# Design review: an antibody Fv against an integron gene cassette protein

The target is an integron gene cassette protein from Xanthomonadaceae.

Target sequence: MAMEKLSAYEQRAIEAIAASDPQRDVILAQLATGKCASRDYTGVGLYTNLAVDPSAALLDEARWKIEDMPKGHAEHPELPDGAGLILWVKDGYISCLESYTYEGSWPQDESLFRLAT

Starting Fv, with heavy and light chains each numbered sequentially: VH: EVQLVESGGGLVQPGGSLKLSCAASGFDFSDYEINWVRQAPGKGLEWVARIESPAFDYDTYYADSVKDRFTISRDDSKNTAYLQMNNLKTEDTAVYYCARQDDFVGSGLDYWGQGTLVTVSS VL: QTVVTQEPSLTVSPGGTVTLTCGSSTGAVTTKYPPNWVQQKPGQAPRGLIGSTDYRLSGTPARFSGSLLGGKAALTLSGVQPEDEAEYYCLLDNNDYVVFGGGTKLTVL

Predicted complex (target, then binder):
Amino acid sequence: MAMEKLSAYEQRAIEAIAASDPQRDVILAQLATGKCASRDYTGVGLYTNLAVDPSAALLDEARWKIEDMPKGHAEHPELPDGAGLILWVKDGYISCLESYTYEGSWPQDESLFRLAT
Amino acid sequence: EVQLVESGGGLVQPGGSLKLSCAASGFDFSDYEINWVRQAPGKGLEWVARIESPAFDYDTYYADSVKDRFTISRDDSKNTAYLQMNNLKTEDTAVYYCARQDDFVGSGLDYWGQGTLVTVSS
Amino acid sequence: QTVVTQEPSLTVSPGGTVTLTCGSSTGAVTTKYPPNWVQQKPGQAPRGLIGSTDYRLSGTPARFSGSLLGGKAALTLSGVQPEDEAEYYCLLDNNDYVVFGGGTKLTVL
Repeated sequence: MAMEKLSAYEQRAIEAIAASDPQRDVILAQLATGKCASRDYTGVGLYTNLAVDPSAALLDEARWKIEDMPKGHAEHPELPDGAGLILWVKDGYISCLESYTYEGSWPQDESLFRLAT
Repeated sequence: EVQLVESGGGLVQPGGSLKLSCAASGFDFSDYEINWVRQAPGKGLEWVARIESPAFDYDTYYADSVKDRFTISRDDSKNTAYLQMNNLKTEDTAVYYCARQDDFVGSGLDYWGQGTLVTVSS
Repeated sequence: QTVVTQEPSLTVSPGGTVTLTCGSSTGAVTTKYPPNWVQQKPGQAPRGLIGSTDYRLSGTPARFSGSLLGGKAALTLSGVQPEDEAEYYCLLDNNDYVVFGGGTKLTVL
């Protein structure tokens, strides 16, 4: 399966999640090596499955409680309530960016998402 | 501090060759793509070539005007990119800049060097 | 092949608002390959200004904003300062090939 570059939206989404997480520097270091393994569009969201360099520094999953998982929010002109973002971690590596609308369909034009930083 | 420093410019006769270097510091070079962009005196910017990061197999891309004459390369152990320019023509006279690019779509050319002048004399 | 078209020059008064545009010969500028903007002041190397349509790169003042407008990329300067006098290049990157526009010379009078 061919690996693809992350979109500008996916990159900025993970950066925004990292900015508010205590393990920001580790997330960003992994992201710097990140590729898209696959994308699953759900109609109301997008799962971006990630691959990172296995030599990158590991996230310490014990530092998060289940309610404190790395999360974010994105705004979009077509989404009055925006989108929720969850960054899933597996075996110390970022593994999937989950994006979902609170209301409405997943927008066609992802580059219009607005994120912090 | 992110820095890119070009070197290797100079005066060369038509048909000659020159190799430019772009020395990088202040960031993890292997995470980035490198572009060469040139600017003829009094003219606008013209993209020349790109080399991708190792994550994307060091793939290379060239503007039509330089294809088959120029070769972009990189040595990540030295944090350096190169532009080998062969069969130079007077229209290749320009300041040559290197610029880095993150490896996601639409990331842009965020940091640039000061450039190195290449003059192909008549 | 692809030609990227910008206004050759524009003039704005200090404190004013100006919008620079960037169009593509191959159709509407879309977000699949988002446009970028580069600033070059006289006698200086270029610097990245806006990435990914509207993302301000490091050091870019808040008075600069990027957008898509009527099938073109747009760079809007609000509250223009004298130091904004520069040449502004739009570029489109379809991953295989990069095309710069001809640049817009912005004069602040």

Every structure and every change in binding described here is a computed prediction, and none has been measured.

## Heavy CDR-H2 and CDR-H3

The first mutant carries heavy p.Pro54Lys, at a CDR-H2 position where the proline has no lasting contact with the target. It ranks higher than the starting design and becomes the current lead. The lysine finds no stable partner either, so the contacts do not explain the gain. Releasing the backbone from proline's ring may let the loop settle more comfortably.

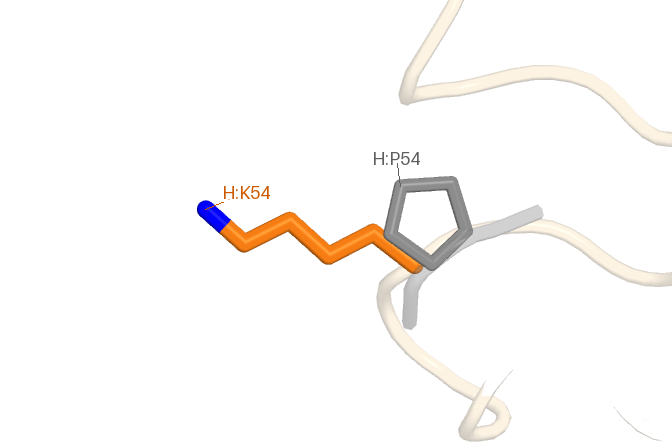
Heavy p.Pro54Lys, with the old side chain in gray and the new one in orange; target residues, blue in the close-ups, are too distant to appear here. Dashes in these pictures mark polar contacts in a single prediction; the text goes by what most predictions agree on, which may be fewer bonds.

The next mutant is heavy p.Val105Pro/light p.Thr31Gly. Heavy Val105, in CDR-H3, forms a main-chain hydrogen bond with the backbone of target Leu6. Light Thr31, in CDR-L1, hydrogen-bonds to target Asp109 and rests against both that residue and Ser111.

The pair is predicted to be strongly deleterious, and the lead is kept. The mutant cannot be placed reliably on the target, so its contacts are unknown. Proline has no amide hydrogen and restricts backbone geometry, which could spoil the pairing with Leu6, but this comparison does not separate the two mutations.

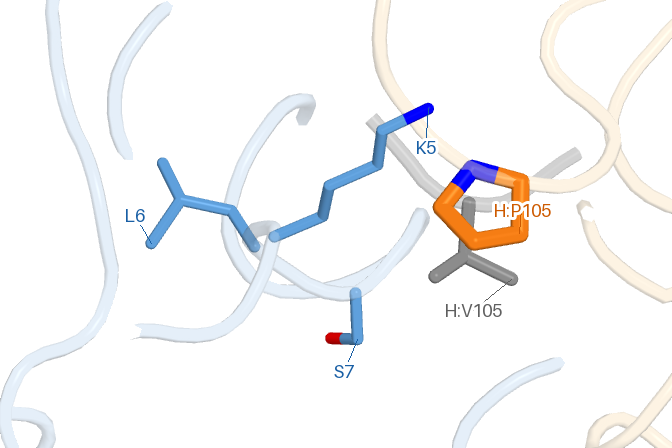
Heavy p.Val105Pro beside target Lys5, Leu6 and Ser7.

Heavy p.Asp102Thr/p.Val105Met changes two CDR-H3 residues: Asp102 only grazes target Gln11, while Val105 supplies the backbone bond to target Leu6. This mutant ranks far lower than the current lead and is dropped. No dependable binding geometry emerges. Methionine may be too long to lie so near the target's main chain, although the loss of the aspartate could also contribute.

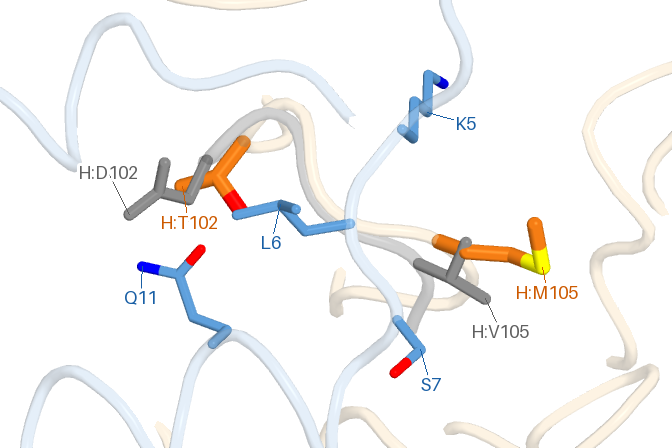
Heavy p.Asp102Thr/p.Val105Met with target Lys5, Leu6, Ser7 and Gln11.

Heavy p.Val105Thr changes only the residue paired with target Leu6, exchanging a methyl group for a hydroxyl. It is predicted to destabilize the complex greatly, so valine stays. The mutant's position on the target is uncertain. Since threonine has nearly the same size and branching as valine, polarity is the likely problem: a hydroxyl is costly to withdraw from water unless it finds a good partner.

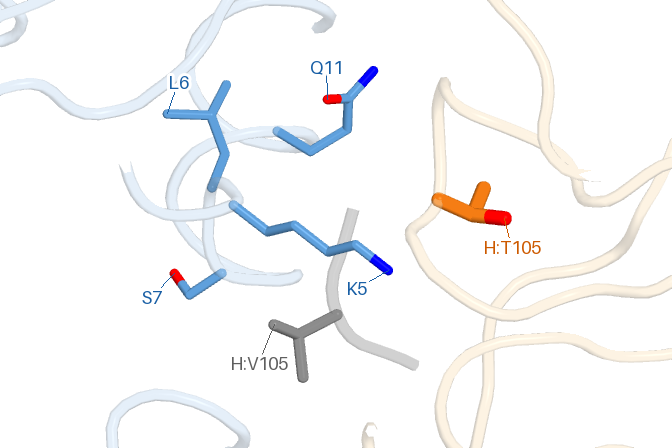
Heavy p.Val105Thr, overlaid on the current lead's pose, with target Lys5, Leu6, Ser7 and Gln11.

In the same loop, heavy p.Asp103Tyr replaces an aspartate that lightly brushes target Lys5 and Ala32. The mutant ranks far lower and is set aside. Its modelled placement is too doubtful to assign contacts, and the aspartate's marginal contacts do not explain so large a loss. The ring may not fit, or the acid may help shape CDR-H3 and complement the charge of Lys5.

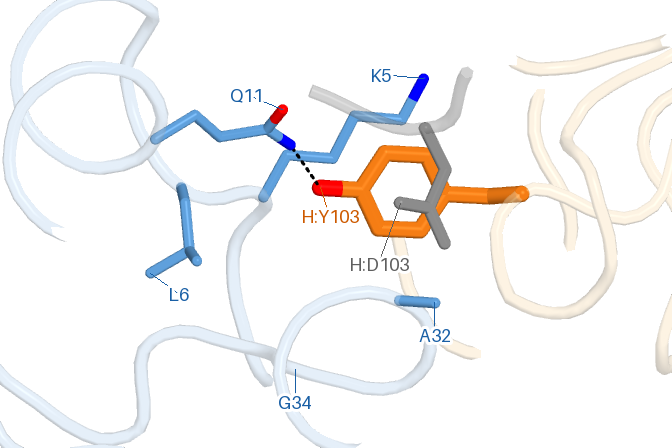
Heavy p.Asp103Tyr among target Lys5, Leu6, Gln11, Ala32 and Gly34.

## Light CDR-L3 and CDR-L1

Light p.Asn95Gly removes a CDR-L3 side chain that hydrogen-bonds to target Lys5. The mutation is predicted to be neutral, and the current lead keeps its asparagine. Glycine makes no persistent contact, which suggests that this hydrogen bond adds little overall. Lys5 also has charged partners in heavy Glu33 and Glu52, and these may matter more.

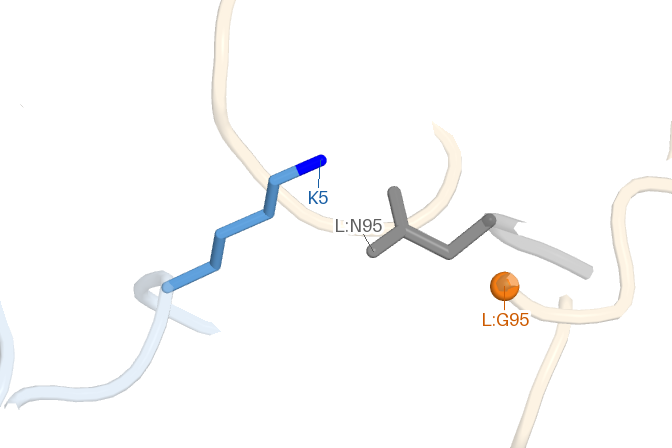
Light p.Asn95Gly near target Lys5.

Light p.Thr30Gly/p.Thr31Gly removes adjacent side chains from CDR-L1. Thr30 has no regular contact with the target, whereas Thr31 hydrogen-bonds to target Asp109 and lies against Asp109 and Ser111. Together the mutations are predicted to be beneficial, and both enter the current lead.

Light Gly31 now bonds to Asp109 through its backbone, and Gly30 just reaches Ser111. Elsewhere, heavy Val105 comes to rest against target Lys5, while heavy Arg50 sits near that same lysine, a potentially repulsive pairing. The glycines may let the loop approach more closely and the whole Fv adjust. Neither can be credited alone, but the presence of Gly31 here points to heavy Pro105 as the likelier cause of the earlier double mutant's fall.

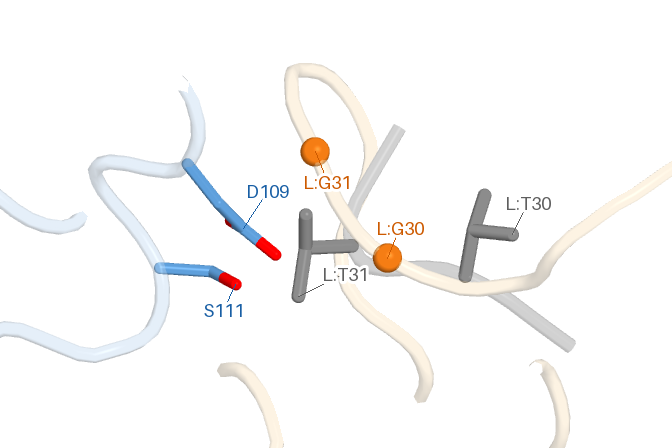
Light p.Thr30Gly/p.Thr31Gly with target Asp109 and Ser111.

## The loops around target Lys5

Heavy p.Val105Thr is now applied to the updated lead, in which the valine touches target Lys5 and forms backbone hydrogen bonds with Leu6 and Ala8. It again ranks far lower and is not carried forward. The prediction yields no trustworthy arrangement of the complex. The altered CDR-L1 apparently does nothing to make a polar group acceptable at heavy position 105.

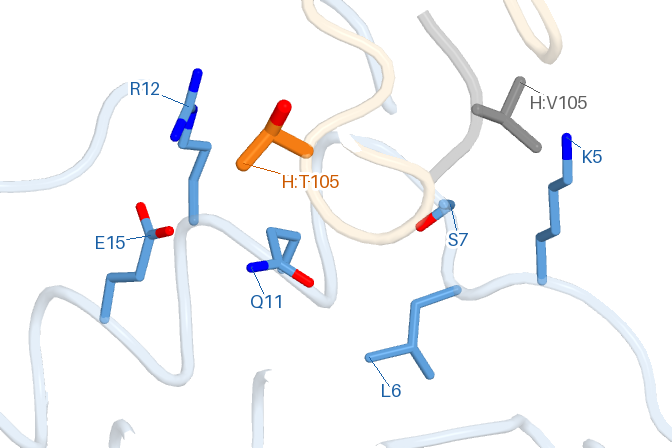
Heavy p.Val105Thr, superimposed on the current lead's pose, with target Lys5, Leu6, Ser7, Gln11, Arg12 and Glu15.

Heavy p.Glu52Asp/p.Asp103Leu shortens the CDR-H2 glutamate that forms a salt bridge with target Lys5, and also replaces the aspartate that skims target Lys5 and Ala32. A large destabilization of the complex is predicted, leaving the lead unchanged. New contacts cannot be read from the uncertain model. The shorter acid may fail to reach the lysine, and leucine removes a nearby negative charge; either or both could be responsible.

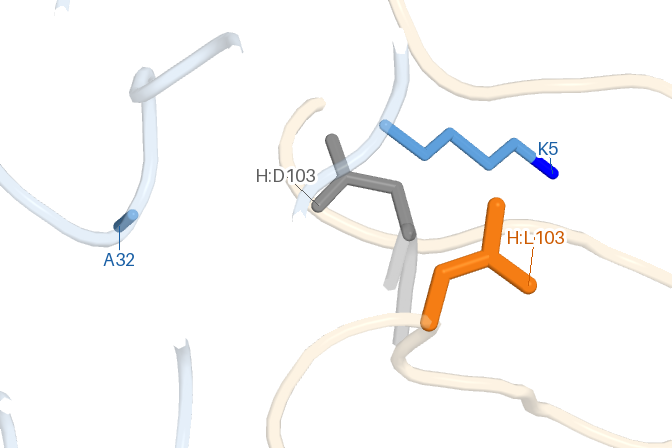
Heavy p.Asp103Leu, overlaid on the current lead's pose, with target Lys5 and Ala32.

Light p.Asn95Tyr puts an aromatic ring in place of the asparagine, which in this lead rests against target Lys5. The mutant ranks lower and is not kept. Tyrosine holds no steady contact with the target. Glycine gives up the same contact without penalty, so the cost here probably comes from accommodating a bulky ring in CDR-L3.

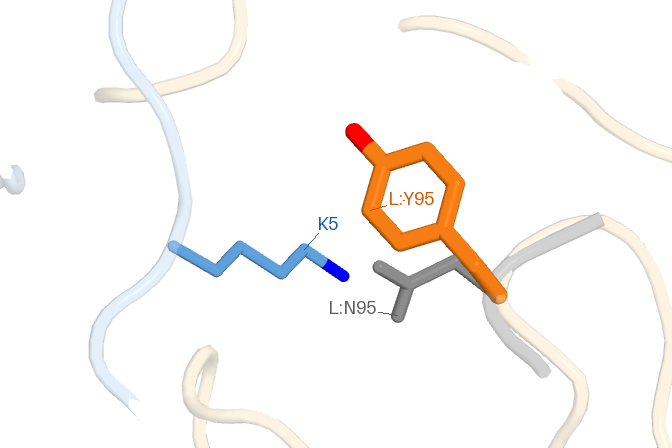
Light p.Asn95Tyr near target Lys5.

One residue along, light p.Asp96Thr replaces an aspartate that has no consistent target contact. It is predicted to stabilize the complex and joins the current lead. Threonine likewise stays out of regular contact, so no direct interaction accounts for the result. An effect on loop conformation or overall charge is possible.

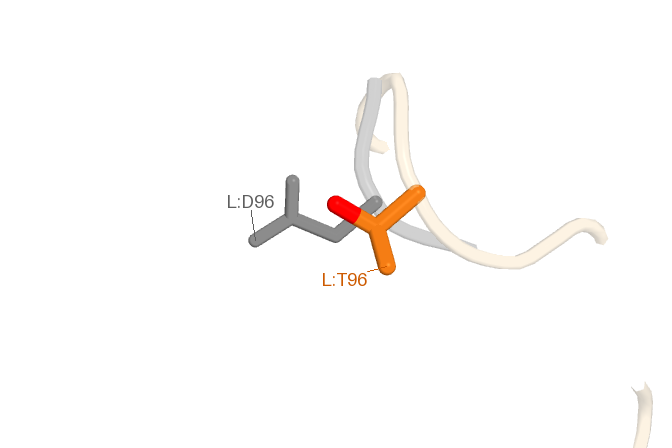
Light p.Asp96Thr, with no target residue near enough to be shown.

With light Thr96 in place, the next mutant is heavy p.Val105Thr. The valine still lies against target Lys5 and pairs with the backbone of Leu6 and Ala8. Once more the mutation is predicted to be strongly deleterious, and the lead retains valine.

This time the contacts can be examined. Threonine keeps the backbone bond to Leu6 but loses the Ala8 bond and the contact with Lys5. Heavy Phe104 also parts from target Arg12, and light Asn95 loses a hydrogen bond to Lys5. Light Pro34 and Thr53 gain contacts with target Ser111, evidently too little to compensate. A reasonable inference is that the hydroxyl disturbs the seating of CDR-H3, so side-chain chemistry matters even where the hydrogen bonds run through the backbone.

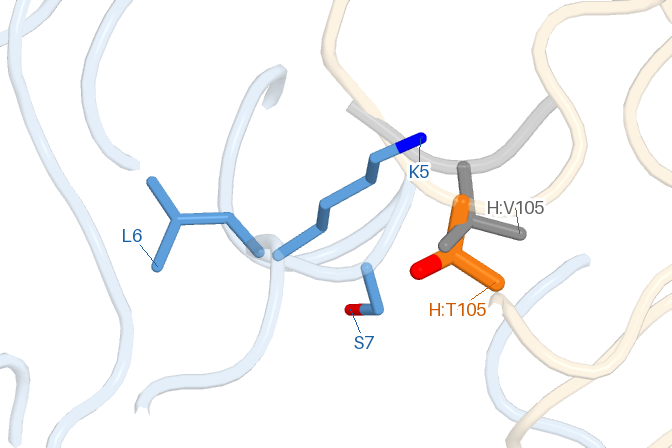
Heavy p.Val105Thr beside target Lys5, Leu6 and Ser7.

## The target's Asp109 to Arg114 stretch and the Lys5 site

Light p.Asp54Leu replaces a CDR-L2 aspartate that lies against target Arg114 and forms a salt bridge with it. This mutant ranks higher and becomes the current lead.

Leucine nestles against target Leu112 and Arg114. In addition, light Pro34 now touches target Ser111, and light Thr53 hydrogen-bonds to that serine. An exposed salt bridge often yields little because both partners are already well solvated. Nonpolar contact with Leu112, and perhaps with the aliphatic part of Arg114, is plausibly worth more here.

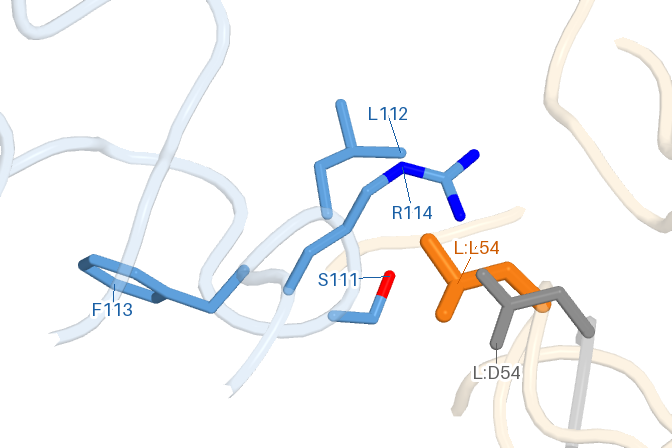
Light p.Asp54Leu with target Ser111, Leu112, Phe113 and Arg114.

Heavy p.Glu52Trp/light p.Gly30Met enlarges a residue in each chain. Heavy Glu52 forms its salt bridge with target Lys5, and light Gly30 has only a glancing contact with target Asp109. The combination ranks far lower, and neither mutation is retained. No convincing bound arrangement is found. Replacing the lysine's charged partner with a large indole is the likelier cause, though methionine could also interfere with the approach of CDR-L1.

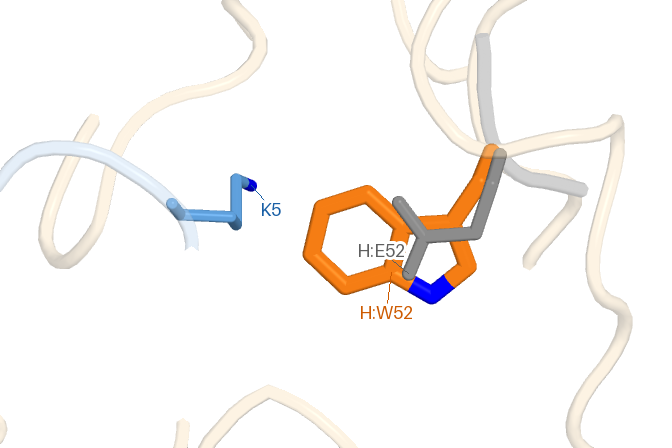
Heavy p.Glu52Trp next to target Lys5.

Light p.Pro34Phe changes the CDR-L1 proline that sits against target Ser111. It is predicted to destabilize the complex severely, so proline remains. Phenylalanine makes no lasting target contact, and the backbone bond from light Gly31 to target Asp109 disappears as well. The larger ring, or the loss of proline's constraint, probably shifts the loop away from its binding shape.

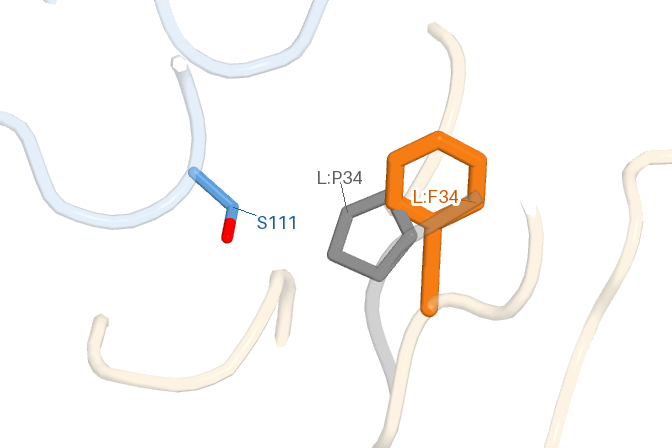
Light p.Pro34Phe near target Ser111.

## The whole interface

The best design overall is heavy p.Pro54Lys with light p.Thr30Gly/p.Thr31Gly/p.Asp54Leu/p.Asp96Thr. It ranks far higher than the starting Fv, and its interface is predicted with confidence.

Final sequence: VH: EVQLVESGGGLVQPGGSLKLSCAASGFDFSDYEINWVRQAPGKGLEWVARIESKAFDYDTYYADSVKDRFTISRDDSKNTAYLQMNNLKTEDTAVYYCARQDDFVGSGLDYWGQGTLVTVSS VL: QTVVTQEPSLTVSPGGTVTLTCGSSTGAVGGKYPPNWVQQKPGQAPRGLIGSTLYRLSGTPARFSGSLLGGKAALTLSGVQPEDEAEYYCLLDNNTYVVFGGGTKLTVL

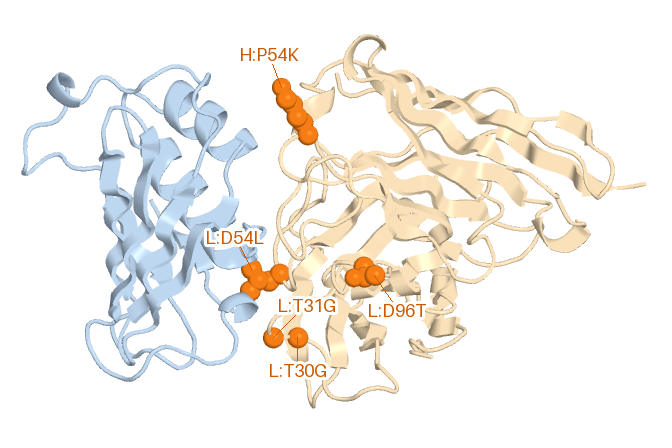
The final complex, with the target in pale blue, the binder in pale orange and the side chains that differ from the start as orange spheres.

Near the target's N-terminus, the predictions favor glutamates at heavy positions 33 and 52 to pair with target Lys5. Heavy Phe56 lies against target Glu4, Lys5 and Lys35, and the backbone of heavy Ala55 bonds to Lys35. In CDR-H3, aromatic Phe104 covers target Leu6, Ala8, Gln11 and Arg12, while small, nonpolar Val105 pairs with the target's backbone. The valine has the most direct support. Heavy Glu52 is changed only alongside other mutations, and the case for the rest comes from modelled contacts alone.

Along target Asp109 to Arg114, the predictions favor a compact CDR-L1, with glycines at light positions 30 and 31 and proline at 34, together with a hydrophobic leucine at light position 54. Light Thr53 bonds to target Ser111, light framework Leu68 adds contact with target Leu112, and light Tyr55 reaches target Arg12. Heavy Lys54 and light Thr96 are preferred for reasons the contacts do not reveal, while light Asn95 can give way to glycine without predicted cost.

The predictions weigh against a polar threonine at heavy position 105 and against aromatic rings at heavy 103, light 34 and light 95. Every mutant that replaces heavy Glu52, Asp103 or Val105 ranks far lower, so the favored course is to preserve the acids around target Lys5 and the valine beside it.